Side-chain replacements in a nanobody directed at a structural head protein

The target was a structural head protein, or possibly one domain of it. The site considered here spanned several strands, a helical stretch and the adjoining loops.

Target sequence: MNSLAYKTTVVFGKTYRVTGNKAFISILDSRGNICFELNIAEKKACQPCNNFRRYCSGIGIAPGDLIKKILNSVN

Starting nanobody (VHH) sequence: QVQLVESGGGMVQPGGSLRLSCAASGFTLSHYIMSWVRRAPGKGPEWVSWIFPSGNIKSYAESVEGRFTISRDNAKNTLYLQMNSLKPEDTALYYCAKIGFRDRFTVTYYWGQGTQVTVSS

Co-folded model of the target and the binder:
């Protein structure tokens, strides 16, 4: 079985789980929904999910900026 | 402007070791996911390893796990790949890559010219 490493963080009062497994990096919300997923082995760009994009719009932040803030706040 | 310069490659016998360096300029290396990717002769790019901004979360391709170690030195703004127990299959051009995010949802890759590693008996 593959082992998953993850860390949790709180950004703007919401909890996220950041996980890594081989080439994949994922950000999940507190309910386990995928906010963002990247496969570093692929050359194609990855995109945030619709729910995460809507949340970002509602609080006035670009999704890429929130993703960066989440990734920088882990640990 | 983002710049990545790989170095430390060379010719080594099987079982040998090399330490690759990737000097970064134009950005703070520890704020981004950084990765090593290699390209063997006649093959497409193969992901090798990544390291998280925190430095505590790392991942490796199965073919190199246990033999390679990704690390960084924040004071020197430099990424490293320590390669031990090298095999002929590790012969490739090695690149470091910065995983960047633009204004929108786009993920971008920046990489240098690469450093050649040749493992032959």
């Amino acid at each position: 079985m593959n082992s998953l490493a993850y860390k949790t963080t709180v950004v703007f009062g919401k909890t996220y789980r950041v996980t890594g497994n081989k080439a994949f990096i994922s950000i999940l919300d507190s309910r386990g929904n995928i906010c963002f997923e990247l496969n570093i082995a692929e050359k194609k760009a990855c995109q945030p999910c619709n729910n995460f994009r809507r949340y970002c719009s509602g609080i006035g932040i670009a999704p890429g900026d929130l993703i960066k803030k989440i990734l920088n706040s882990v640990n | 402007q983002v710049q990545l310069v790989e170095s430390g490659g060379g010719m080594v016998q099987p079982g040998g070791s090399l330490r690759l360096s990737c000097a970064a300029s134009g950005f703070t290396l520890s704020h981004y996911i950084m990765s090593w990717v290699r390209r063997a002769p006649g093959k497409g790019p193969e992901w090798v390893s990544w390291i998280f901004p925190s430095g505590n979360i790392k991942s490796y391709a199965e073919s190199v796990e246990g033999r390679f170690t990704i690390s960084r030195d924040n004071a020197k703004n430099t990424l490293y790949l320590q390669m031990n127990s090298l095999k002929p299959e590790d012969t490739a051009l090695y690149y470091c890559a910065k995983i960047g995010f633009r204004d929108r949802f786009t993920v971008t890759y920046y990489w240098g010219q690469g450093t050649q590693v040749t493992v032959s008996s």

All structures and binding outcomes described here were computed, and none was measured. Residues are numbered sequentially along each chain, without an antibody numbering scheme. Each mutant was made from the running best nanobody and compared with it, beginning with the starting design.

The first replacement was F105L in CDR3, where the contacts of F105 were unknown because the starting design could not be placed reliably on the target. Introducing it improved predicted binding, and the mutant became the running best. L105 only grazed target Q47 and P48, so its contacts did little to explain the gain.

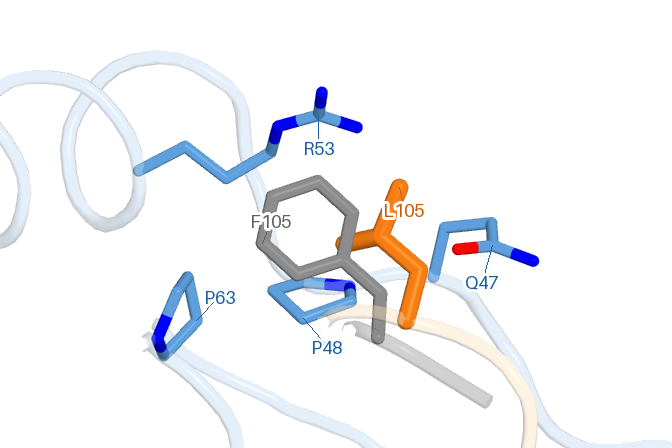
F105L beside target Q47 and P48, with the old side chain in gray, the new in orange and target residues in blue. The close-ups each come from a single predicted structure, whose polar contacts are dashed; the text follows the consensus of the predictions, so the two can differ.

L105S exchanged that lightly engaged leucine for a small polar residue. Its predicted effect was a reduction in binding, and leucine stayed. No dependable pose emerged, suggesting that this position needed some nonpolar bulk.

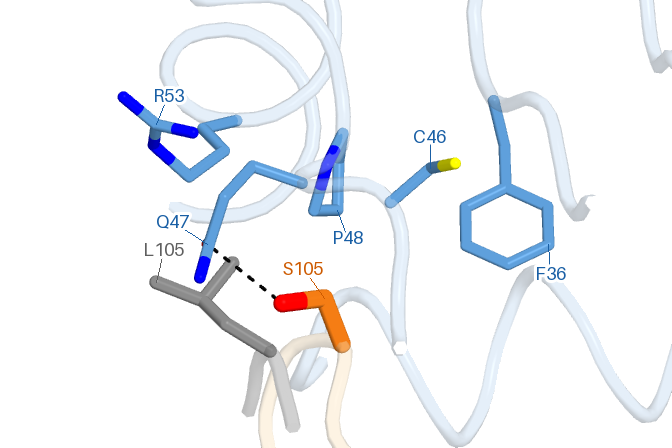
L105S with target F36, Q47 and P48.

The next mutant combined F52L, R102S and Y109E. In CDR2, F52 had rested on target V18, I25 and L71. In CDR3, R102 had no lasting partner, while Y109 lay against target I40 and K43 and hydrogen-bonded to the I40 backbone. Given these replacements, the model expected greatly improved binding, and all three were carried forward. L52 retained only I25, S102 remained free, and E109 formed a salt bridge with K43. Binder F101, L105 and V107 gained contacts with target L38, I67 and K43, respectively, while binder W111 left K43. The charge pairing plausibly helped, although this mutant could not apportion the credit.

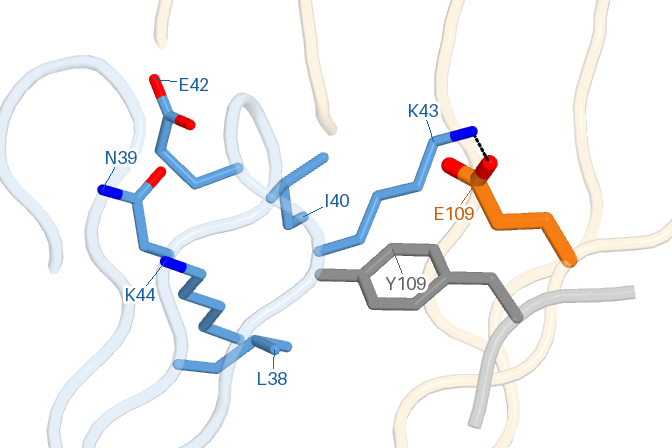
Y109E with target I40, K43 and K44.

W50L altered a CDR2 tryptophan that covered target G20, A23, I25 and I40 and hydrogen-bonded to the K22 backbone. It brought a decline in predicted binding and was dropped. Leucine kept the contacts with A23, I25 and I40 but lost G20 and the hydrogen bond, so both the breadth of the indole ring and its NH donor probably mattered.

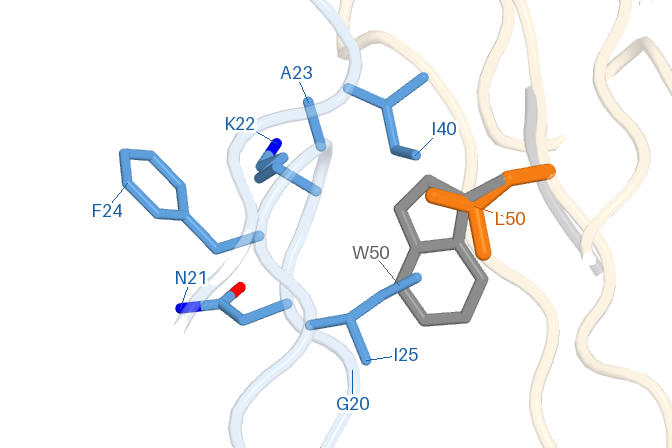
W50L with target G20, K22, A23, I25 and I40.

H31S replaced a CDR1 histidine that brushed target N72. Judged against the running best, its computed effect was about neutral, and it was not adopted. Serine made the same marginal contact, as might be expected at the edge of an interface.

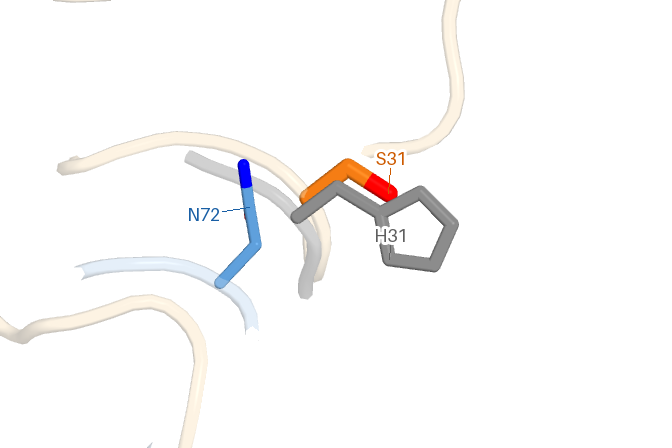
H31S with target N72.

Y32F, L52Y and R104S were made together. Y32 in CDR1 and R104 in CDR3 had only skimmed target N72 and Q47, respectively, whereas L52 sat on target I25. The model expected greatly diminished binding, and the set was discarded. The nanobody no longer had a reliable placement. Crowding by tyrosine at position 52 was one possible cause, but no replacement was tested alone.

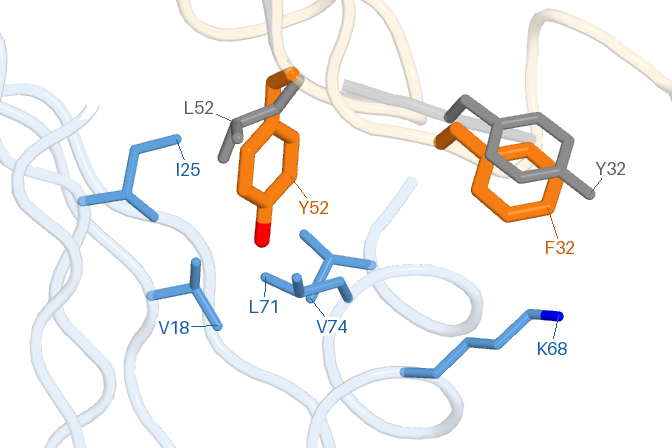
L52Y and Y32F with target V18, I25, K68 and L71.

L105M changed a leucine that by now lay against target F36, P48 and I67. It produced no appreciable shift in predicted binding, so leucine was retained. Methionine kept those partners and added Q47, suggesting that either aliphatic side chain suited this largely nonpolar patch.

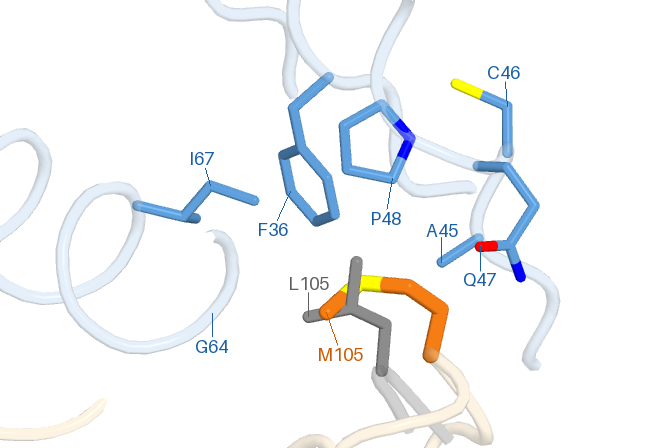
L105M with target F36, Q47, P48 and I67.

I99K placed a charge in CDR3, where isoleucine had made faint contact with target L38. The modelled effect was a large reduction in binding, and I99 stayed. No credible pose was obtained, perhaps because lysine would be costly to bury near target L38 and I40 and could be repelled by K43.

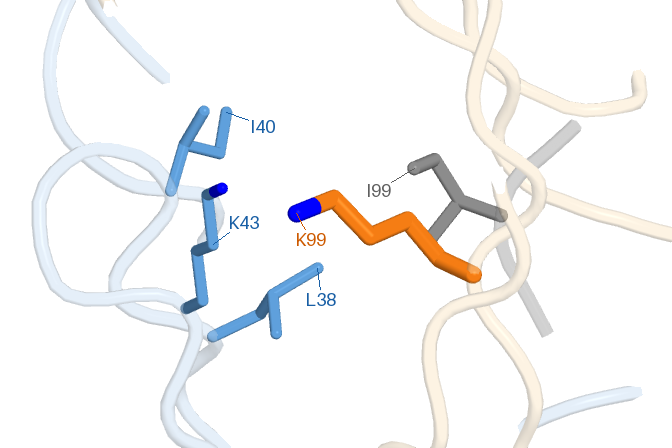
I99K with target L38, I40 and K43.

W50Q returned to the tryptophan spanning target G20, A23, I25 and I40. Given glutamine there, the model expected far weaker binding, and the mutant was set aside. The complex could not be modelled with confidence. Glutamine can donate a hydrogen bond, but it presumably lacked the nonpolar surface that leucine had partly preserved.

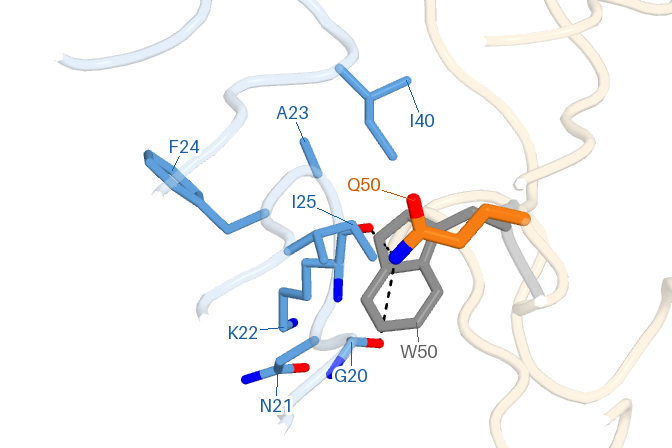
W50Q with target G20, K22, A23, I25 and I40.

I57M altered a CDR2 residue resting on target A5 and K7. Introducing it improved predicted binding and gave a new running best. Methionine lay along target Y6, K7, V18 and T19, where its longer, unbranched chain may have fitted more easily. Nearby, binder L52 and P53 gained contacts with target V74 and N72, and binder N56 hydrogen-bonded to the backbone of target N75.

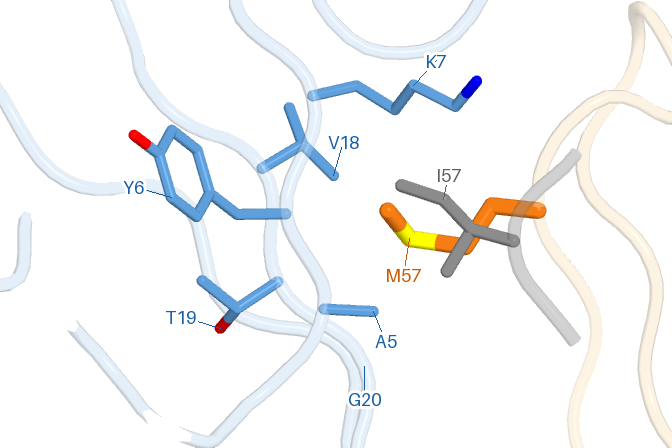
I57M with target A5, Y6, K7, V18 and T19.

S35L enlarged a CDR1 serine that scarcely reached target I40. Its effect was to reduce computed binding, and serine was kept. Leucine did settle against I40, but binder W50, L52 and M57 lost target A23, V74 and Y6, respectively. The added bulk may have shifted neighbours that were already well seated.

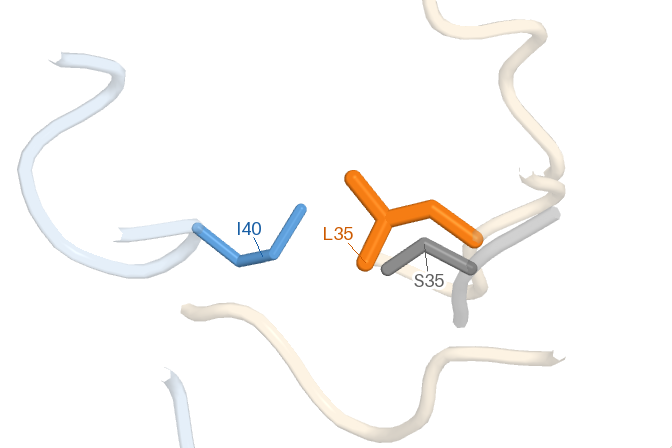
S35L with target I40.

N56Q lengthened the CDR2 asparagine that touched target N75 and bonded to its backbone. The model expected essentially unaltered binding, and the running best stood. Glutamine lost the hydrogen bond but lay against both V74 and N75, possibly an even trade.

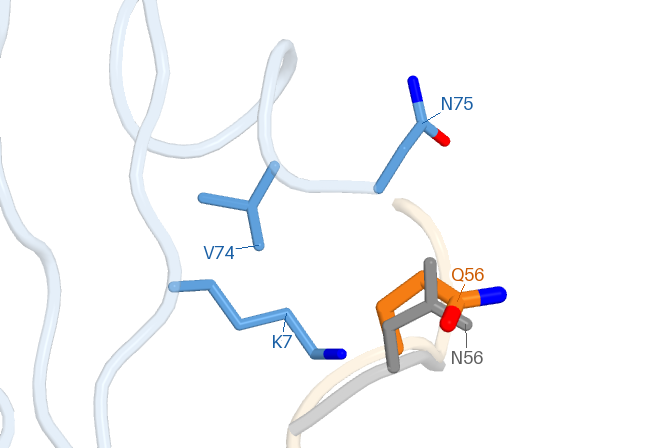
N56Q with target V74 and N75.

W50T, M57I and F101L were then combined. W50 had covered the patch around target A23, M57 had met Y6, K7, V18 and T19, and F101 in CDR3 had pressed against target F36, L38, K68 and L71. Predicted binding declined, and none was kept. T50 only grazed I25 and I40, whereas I57 held the partners of methionine and added A5. L101 lost L38 and L71 but made a backbone hydrogen bond to K68. Lost packing probably outweighed the new polar contacts, which included a salt bridge from binder D103 to target K68.

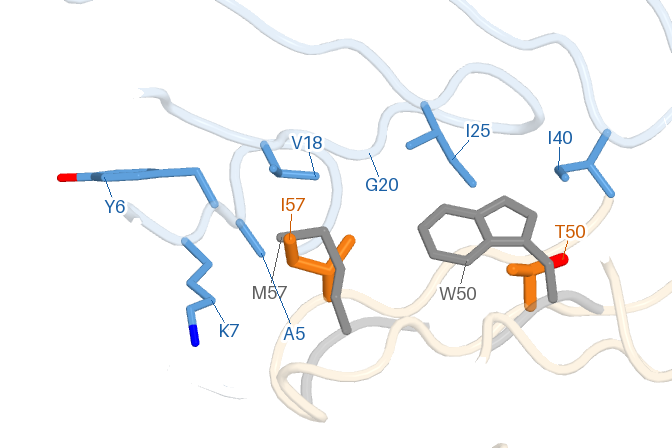
M57I and W50T with target K7, V18, I25 and I40.

S54H replaced a CDR2 serine hydrogen-bonded to the backbone of target V74. The predicted effect was roughly neutral, and serine remained. Histidine instead leaned on target N72 and bonded to its backbone, apparently exchanging one interaction for a comparable one.

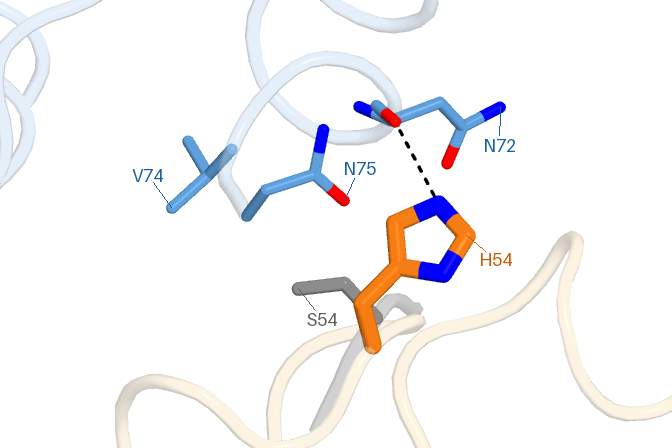
S54H with target N72, V74 and N75.

E109Y restored tyrosine in place of the glutamate paired with target K43. Given this reversion, the model expected diminished binding, so E109 was retained. Tyrosine still touched K43 and regained its hydrogen bond to the I40 backbone, but the salt bridge was gone. This isolated a benefit of glutamate, most likely its complementary charge.

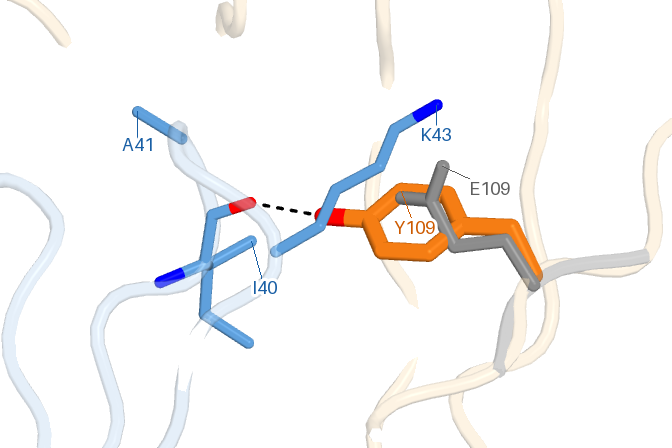
E109Y with target I40 and K43.

N56S shortened the asparagine bonded to the backbone of target N75. It yielded an improvement in predicted binding and was carried forward. Serine still touched N75 but bonded to the V74 backbone, while binder L52 and M57 lost target I25 and Y6, respectively. A short hydroxyl side chain may have fitted against the end of the target chain better than either amide.

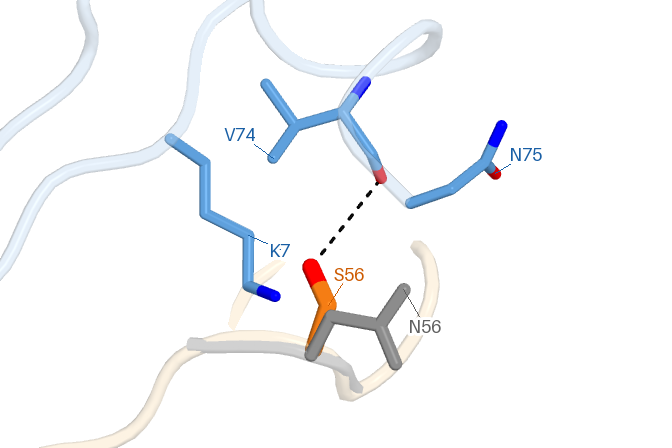
N56S with target V74 and N75.

H31Q, S56H and F101D were made together. H31 had brushed target K68 and N72, S56 had bonded to V74, and F101 had rested on F36, L38 and L71. Against the running best, computed binding was greatly reduced, and the set was rejected. Q31 gained a hydrogen bond to K68, H56 touched N75 without bonding to V74, and D101 had no persistent contact. Substituting a charge for a ring on a hydrophobic patch was a likely cause, though not an isolated one.

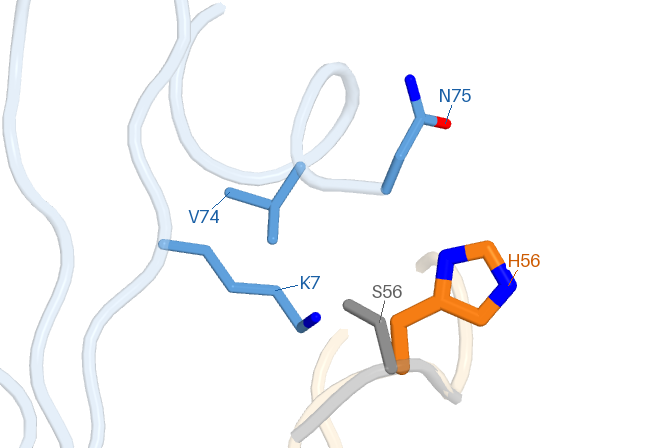
S56H with target K7, V74 and N75.

H31D, W50T and E109D changed the peripheral histidine near target K68 and N72, the tryptophan over A23 and its neighbours, and the glutamate paired with K43. The model expected far weaker binding, and the running best was unchanged. D31 grazed N72 and D109 preserved the salt bridge, but T50 retained only I40, and binder S56 lost its bond to target V74. Removal of the tryptophan was the likeliest explanation, in keeping with the single replacements there.

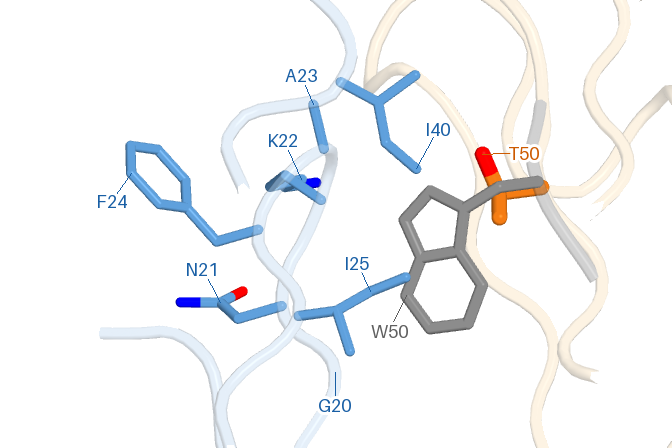
W50T with target G20, K22, A23, I25 and I40.

The best design overall carried F52L, N56S, I57M, R102S, F105L and Y109E. It was predicted to bind far better than the start, through a confidently modelled interface.

Final sequence: QVQLVESGGGMVQPGGSLRLSCAASGFTLSHYIMSWVRRAPGKGPEWVSWILPSGSMKSYAESVEGRFTISRDNAKNTLYLQMNSLKPEDTALYYCAKIGFSDRLTVTEYWGQGTQVTVSS

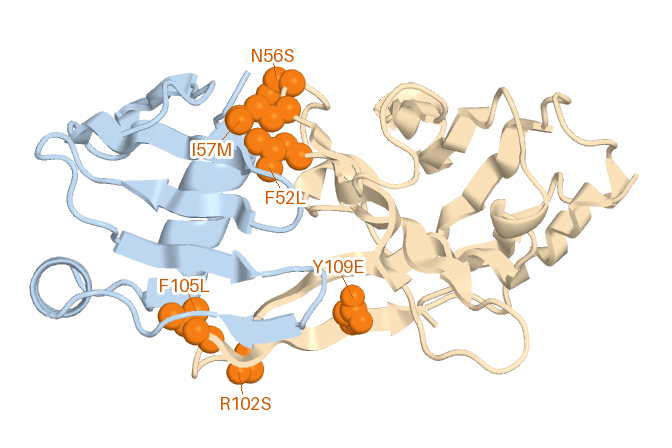
The final complex, with the target in pale blue, the binder in pale orange and side chains that differ from the start as orange spheres.

The predictions favored a hydrophobic centre with polar contacts around it. Binder position 50 called for tryptophan, covering target A23, I25 and I40 and bonding to the K22 backbone, with framework W47 on the same patch. In CDR3, the preferred designs had nonpolar I99 by target I40 and leucine or methionine at 105 against target F36, P48 and I67. They also kept F101 on target F36, L38 and L71, although it was never varied alone. Around this centre, the model preferred glutamate at 109 opposite target K43, methionine at 57 across target K7, V18 and T19, and serine at 56 beside the backbone of target V74. Binder positions 31 and 54 tolerated the single replacements tried. The predictions argued against shrinking W50, adding bulk at S35, and placing polar or charged side chains in the hydrophobic centre.